Mutational study of a minibinder against an AMMECR1 domain-containing protein

The target was an AMMECR1 domain-containing protein from Gammaproteobacteria.

Target sequence: MNPESLSPPLRATLLGLARATIDHGIRERGLPQVNIEDYPQALRDVRSTFVTLEIDDELRGCIGSLEAREPLVADVVHHAYAAAFDDPRFPPVRLDELPRLHISISVLHPAEALHVHTQDELLHMLRPDIDGLILDYPNHRATFLPTVWKALPDPLRFVRNLKRKAGLTESFWSPELKLSRYTTESFGEP

Starting minibinder sequence: MKRKVKLTKEIMLEGLRELHKNYGIKFNEEAVKTSGLRAVSDDLYILAMVAIEEKFGVELEEVD

Predicted structure:
């Protein structure tokens, strides 16, 4: 558990902002104007998120980024909007869908580089059910969110399939692989 | 050597159903039926492929 996790009121603020953003997008067809200075400092730190939309317990949209580029409140606004209207896998959210949405947010804590020379070293460092993993190799990049551990609890299988997601063979290993891990804090509407 | 099978929308749906059955992982079945493989998140795509490969002892070939 991250000792600097967002308090329940702060989580509720971000969820409310995400919902308001989608409502605004339906009504006005654009991003809402958000004044960062109206929010507590904890919500203005530069962070990245994934915003996930579900209807009837099924995925309806999910957009986010691994790189933290803007204050948390702004990131939530942009990703909520994109999840609702700019996810190429789904049509834009309609007015009749708005009350059926269930919104959840995963806030990503900054990634840390892993300094490993062998795959075995990586496997011993990984923490199942905790770590997201970023793999980067020239022209090959992939990430698993921590939720992937639910289906791939074995670190060897986790890493092999991340390589596969990146377009590499399961046995591939190179000193030029760049590996980073991160943790997430996830919460959703009641 | 395992038999190679091309990934189809129908195979993806079976894999996603397997993930739901075994791990409670949710997905949008109607979106996949309507929009095919592109309606599946990147993480779920790989996990569903693995689930099918293990269940049937096959190697899935990805499509463009």

All structures and outcomes described here were predicted by computation, and none was measured experimentally.

The first variant changed Lys26 to Leu in a binder loop, and its predicted binding paralleled that of the starting design. Lysine had rested against target Asp57, and leucine kept that contact while also reaching target Glu54. The added contact brought no evident gain, and the starting sequence remained the working design.

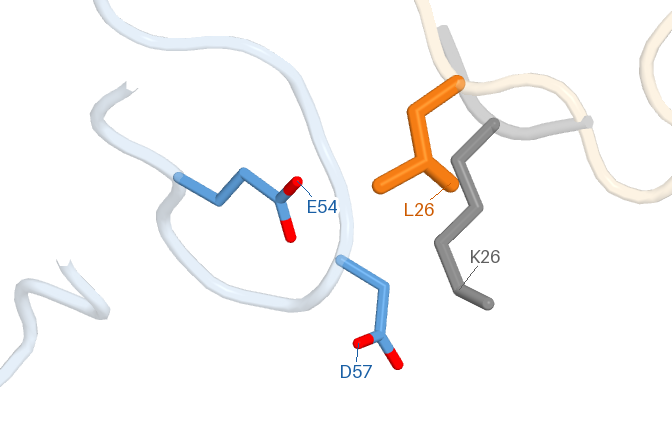
Binder Lys26 to Leu beside target Glu54 and Asp57, with the old side chain in gray, the new one in orange and target residues in blue. The close-ups each come from a single predicted structure, whose polar contacts are dashed; the description keeps to bonds found in a majority of the models.

With Glu54 to Asp in place in its third helix, the binder was predicted to outperform the working design. Both acids formed a salt bridge with target Arg157, so the contacts alone did not explain the gain. Aspartate is shorter by a methylene group and may have made the same ion pair with less flexibility to give up. The mutation was carried forward.

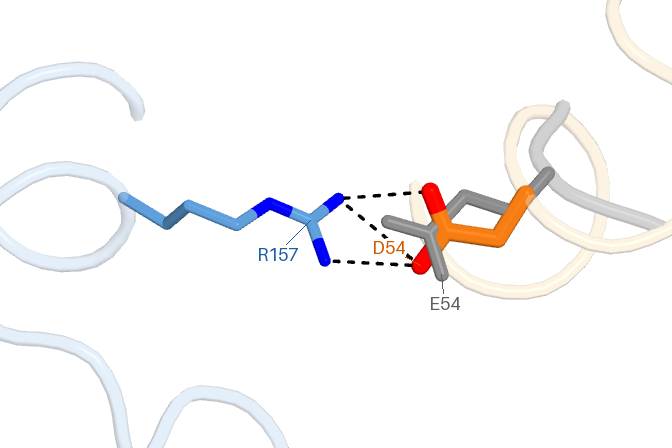
Binder Glu54 to Asp, shown with target Arg157.

Taken together, Ile25 to Phe and Ser35 to Lys appeared to favor binding in the model. At binder loop position 25, isoleucine had lain against target Lys150, whereas the broader aromatic ring covered Thr147 as well. In the second helix, serine had only grazed target Arg89, whereas the longer lysine lay against it. Both mutations extended the contact surface, but neither could be credited separately. Both entered the working design.

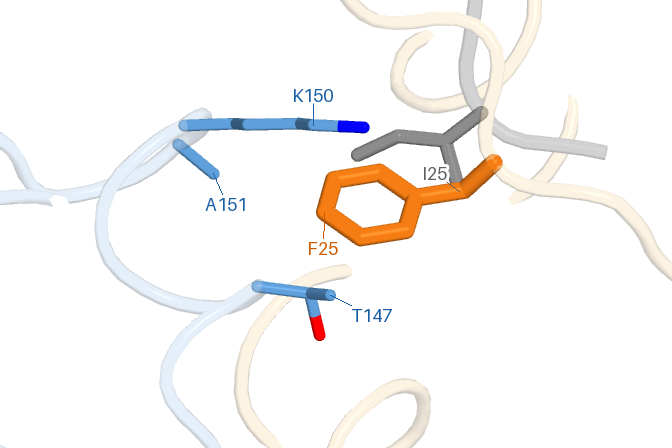
Binder Ile25 to Phe, shown with target Thr147, Lys150 and Ala151.

The variant combining Val50 to Phe and Asp54 to Glu fell far below the working design in predicted binding. No reliable bound arrangement was obtained. In the binder's third helix, Val50 had sat at the edge of contact with target Leu152, Arg157, Asn161 and Arg164, and Asp54 had paired with Arg157. Because glutamate had formed that salt bridge in the starting design, crowding by phenylalanine was a plausible cause, although the pair did not isolate it. Neither was kept.

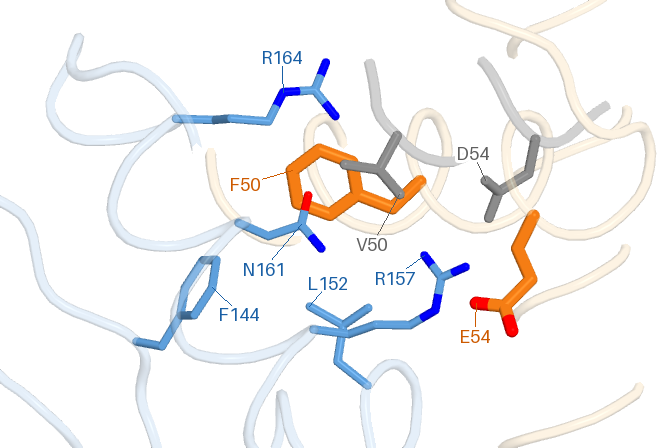
Binder Val50 to Phe and Asp54 to Glu, shown with target Phe144, Leu152, Arg157, Asn161 and Arg164.

With Val50 to Asn and Asp54 to His in place, the binder was predicted to underperform the working design by a wide margin. The model again could not place it with confidence. Histidine removed the negative charge opposite target Arg157, and asparagine put a polar amide where a small hydrophobic group had been. Either could have been responsible, and both were discarded.

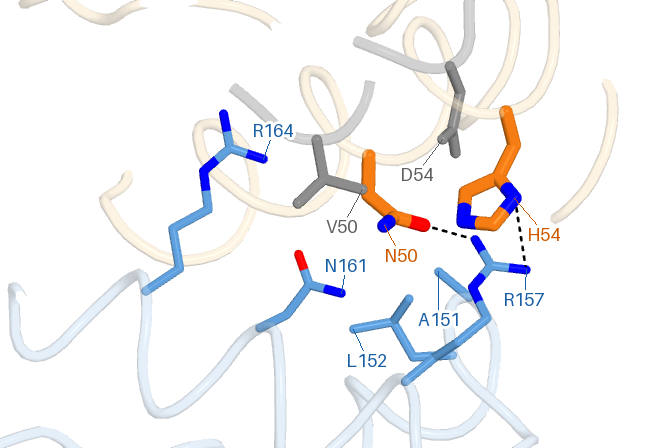
Binder Val50 to Asn and Asp54 to His, shown with target Ala151, Leu152, Arg157, Asn161 and Arg164.

Taken on its own, Leu47 to Arg appeared to disfavor modelled binding strongly. From the binder's third helix, leucine had nestled against target Val148, Ala151 and Leu152, while the variant had no dependable docked structure. This nonpolar patch probably offered nothing to compensate a charged guanidinium group for the loss of water. Leucine was retained.

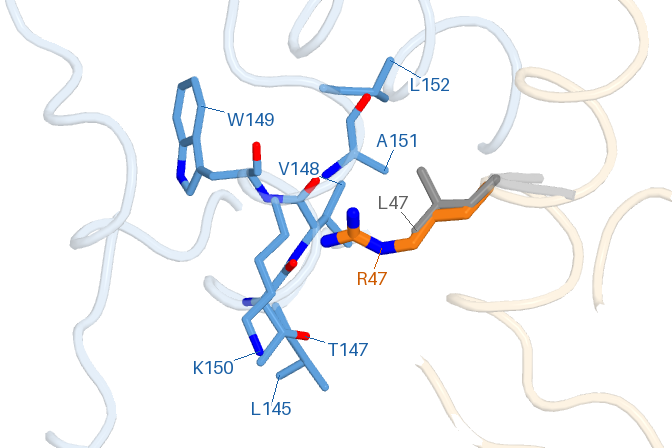
Binder Leu47 to Arg, laid onto the earlier design's pose, with target residues including Val148, Ala151 and Leu152.

The Asp43 to Phe variant underperformed the working design in predicted binding. Aspartate, in the binder's third helix, had hydrogen-bonded to the backbone of target Leu145, touched Val148 and formed a salt bridge with Lys165. Phenylalanine leaned on Leu145 and Val148 but could make neither polar interaction. Binder Asp42 took over the bridge to Lys165, and binder Lys35 lost its contact with target Arg89. Nonpolar contact and a substitute ion pair apparently did not repay the losses, and Asp43 stayed.

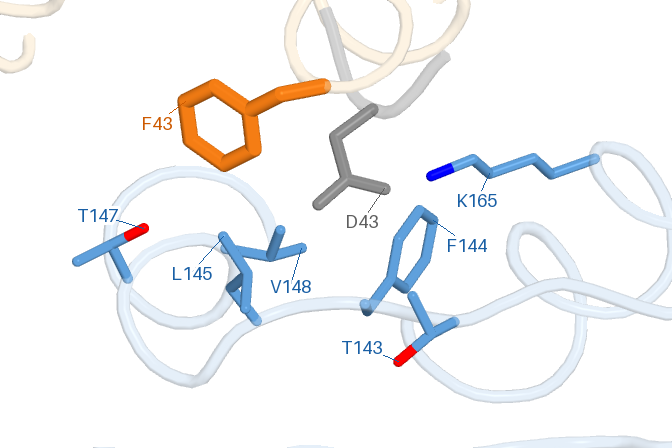
Binder Asp43 to Phe, with target residues including Leu145, Val148 and Lys165.

With Arg38 to Glu and Ala39 to Trp in place, the binder was computed to underperform the working design. In this binder loop, Arg38 had brushed target Arg89, while glutamate found no lasting partner. Tryptophan kept alanine's contact with Arg89 and added target Pro88, but binder Lys35 no longer lay against Arg89. The large ring may have displaced one contact in making another, though the two mutations were not separated. The pair was dropped.

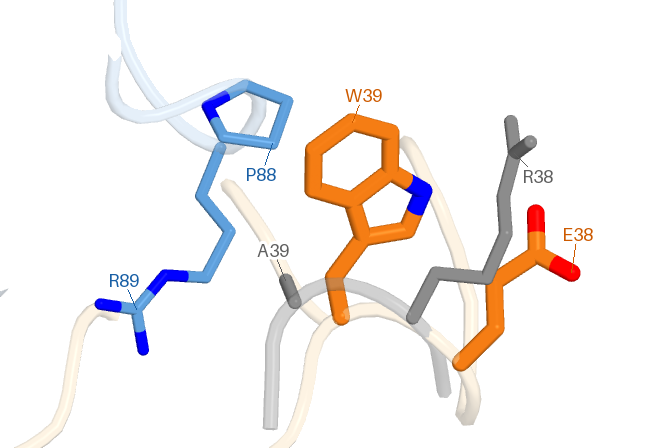
Binder Arg38 to Glu and Ala39 to Trp, shown with target Pro88 and Arg89.

By itself, Leu47 to Lys appeared to disfavor predicted binding severely. The leucine contacts with target Val148, Ala151 and Leu152 gave way to a complex too uncertain to interpret. Together with the arginine result, this suggested that the patch needed a hydrocarbon partner and did not tolerate a long, positively charged one. The working design was unchanged.

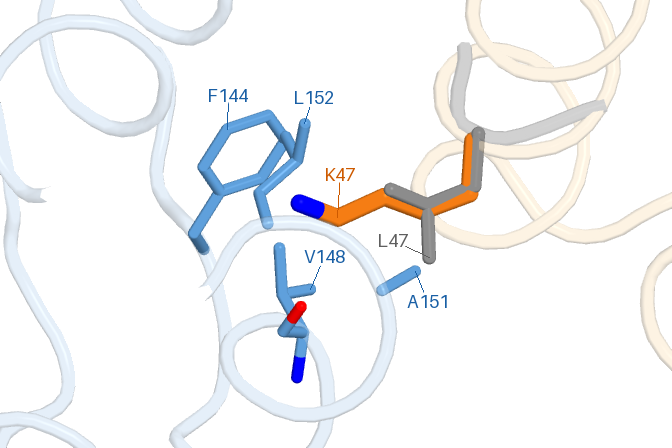
Binder Leu47 to Lys, laid onto the earlier design's pose, with target Phe144, Val148, Ala151 and Leu152.

The predicted binding of the variant carrying Lys26 to Pro and Asn28 to Asp fell far short of the working design's. Binder Lys26, which by this stage formed salt bridges with target Glu54 and Asp57, gave way to a proline touching target Leu59. Asn28, in the same binder loop, had hydrogen-bonded to the Leu59 backbone and rested on target Phe90, whereas aspartate merely skimmed Arg89. Binder Lys35 and Asp43 also lost their contacts with target Arg89 and Val148, respectively. Proline restricts the backbone and aspartate lacks asparagine's side-chain hydrogen-bond donor, so either could have unsettled the loop. Neither was adopted.

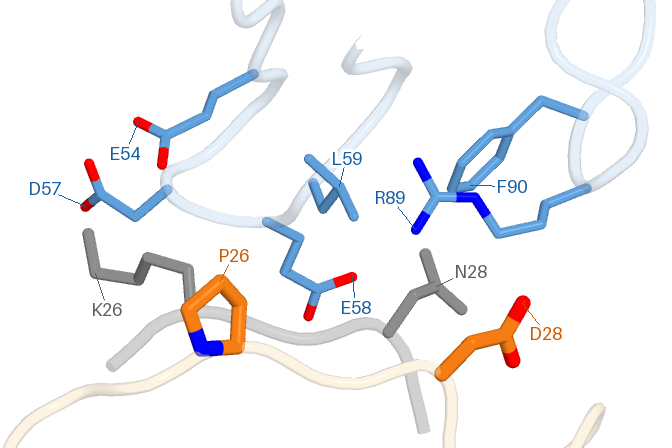
Binder Lys26 to Pro and Asn28 to Asp, shown with target Glu54, Asp57, Glu58, Leu59, Arg89 and Phe90.

With Val50 to Tyr in place, the binder was predicted to perform far below the working design. No trustworthy complex emerged, although valine had made only glancing contact with target Leu152, Arg157, Asn161 and Arg164. That light contact probably marked a space with little room to spare, a reading consistent with the earlier variant containing Phe50. Valine was kept.

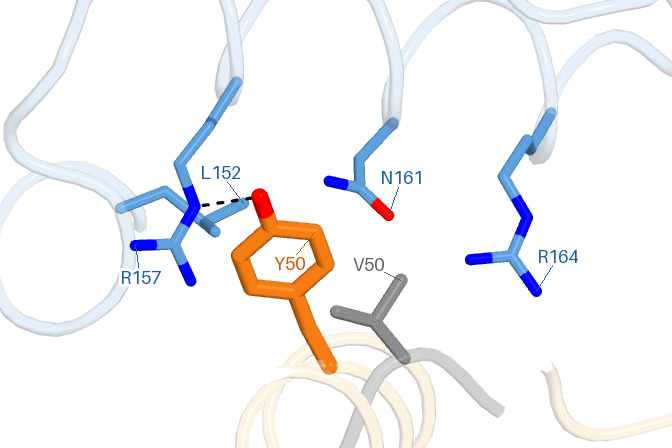
Binder Val50 to Tyr, shown with target Leu152, Arg157, Asn161 and Arg164.

Taken on its own, Glu53 to Asp appeared to disfavor binding in the model. Glutamate had reached from the binder's third helix to form a salt bridge with target Arg164, while aspartate held no steady contact, presumably because it was too short. The shortening that had helped at neighboring position 54 thus had the opposite effect here, and it was not carried forward.

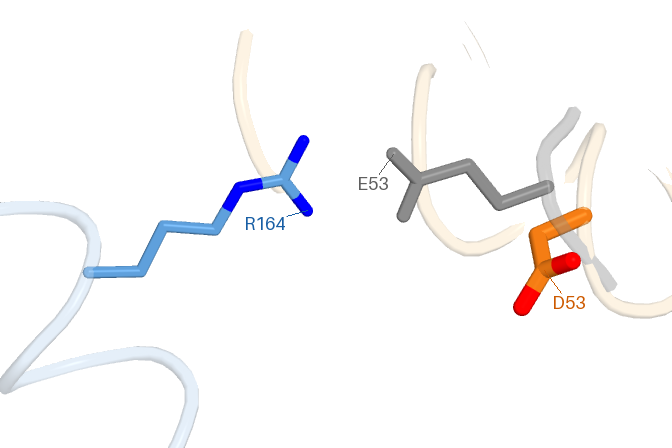
Binder Glu53 to Asp, shown with target Arg164.

The Lys26 to Leu variant, now made in a binder containing Phe25, Lys35 and Asp54, outperformed the working design in predicted binding. It exchanged the salt bridges with target Glu54 and Asp57 for close packing against target Glu54 and Leu59. Exposed ion pairs often contribute little, so covering Leu59 may have been worth more. In the first variant, leucine had not reached Leu59, which suggested that the intervening mutations had altered how the loop sat. Leu26 joined the working design.

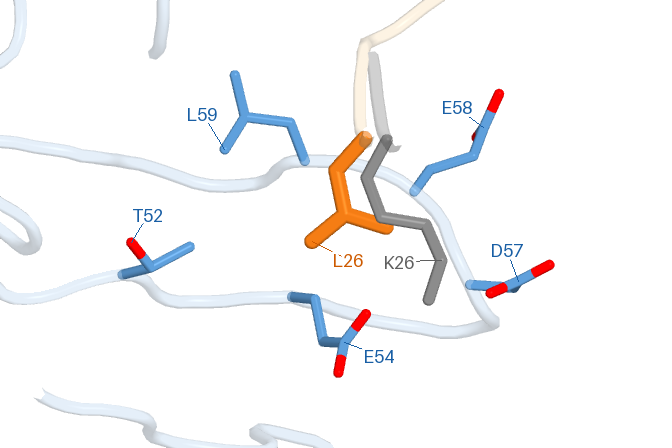
Binder Lys26 to Leu, shown with target Thr52, Glu54, Asp57, Glu58 and Leu59.

With Glu29 to Ser in place, the binder was predicted to underperform the working design greatly. Glutamate, in the binder's second helix, had scarcely met target Glu58, yet the variant could not be positioned reliably. The contacts did not explain this, although an effect on the binder's own helix was possible. Glu29 remained.

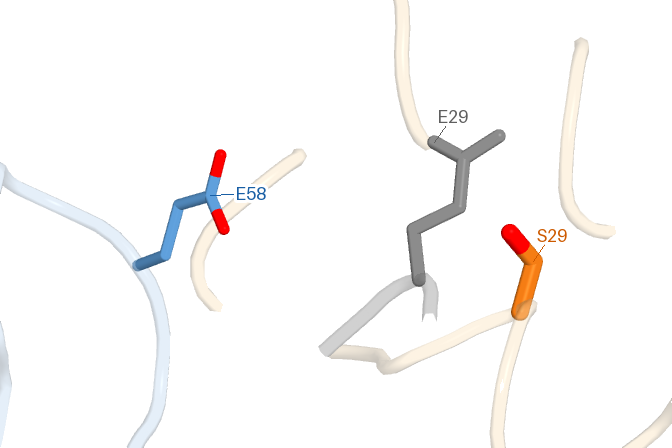
Binder Glu29 to Ser, shown with target Glu58.

In combination, Phe27 to Asn and Asp43 to Tyr appeared to disfavor computed binding strongly. Binder loop position 27 kept its main-chain hydrogen bond with target Leu59. Tyr43 touched only target Thr147, giving up aspartate's contacts with Phe144 and Val148, its hydrogen bond to Leu145 and its salt bridge with Lys165. Binder His20 also lost a hydrogen bond to target Asp57, and binder Ala39 parted from target Arg89. The loss of polar contacts echoed the Phe43 variant, but removal of the Phe27 ring may also have mattered. Both mutations were rejected.

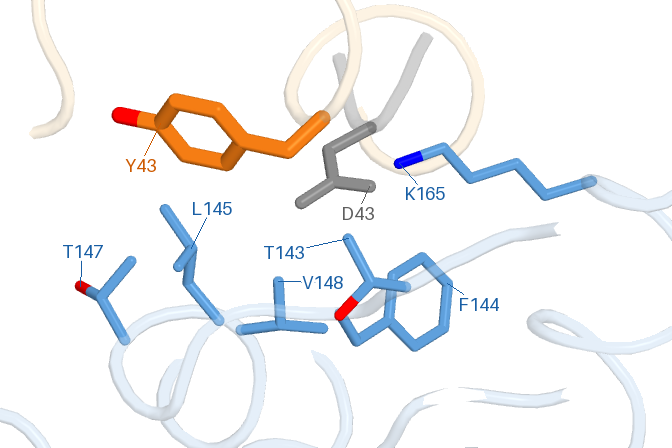
Binder Asp43 to Tyr, with target residues including Phe144, Leu145, Thr147, Val148 and Lys165.

The best design therefore carried Ile25 to Phe, Lys26 to Leu, Ser35 to Lys and Glu54 to Asp. Its interface was modelled with confidence, and its predicted binding was far better than that of the starting design.

Final sequence: MKRKVKLTKEIMLEGLRELHKNYGFLFNEEAVKTKGLRAVSDDLYILAMVAIEDKFGVELEEVD

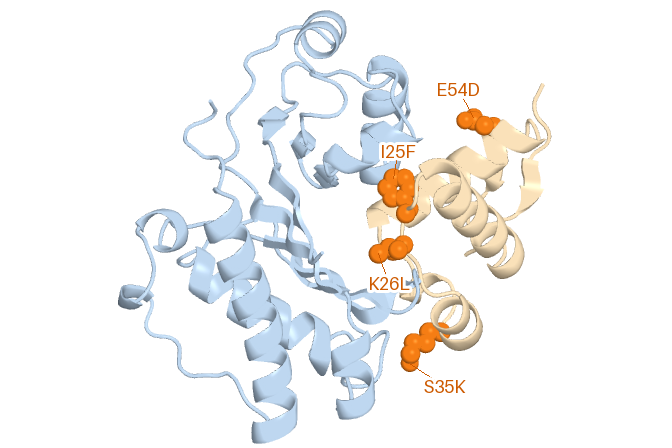
The whole final complex, with the target in pale blue, the binder in pale orange and the side chains that differ from the start as orange spheres.

The predictions favored a binder whose third helix set a hydrophobic Leu47 against target Val148, Ala151 and Leu152, with a small, nonpolar Val50 nearby. They also favored binder acids of suitable length opposite the target's basic residues: Asp43 for Lys165 and the Leu145 backbone, the longer Glu53 for Arg164, and the shorter Asp54 for Arg157. Elsewhere, the preferred binder placed Leu26 against target Leu59, kept Asn28 by the Leu59 backbone and Phe90, and included the jointly introduced Phe25 and Lys35, the former against target Thr147 and Lys150 and the latter against Arg89.

The predictions argued against positive charge at binder position 47, aromatic rings at 43 or 50, a shortened acid at 53 and serine at 29. Pro26 with Asp28, Glu38 with Trp39, Asn50 with His54, and Asn27 with Tyr43 were disfavored as pairs.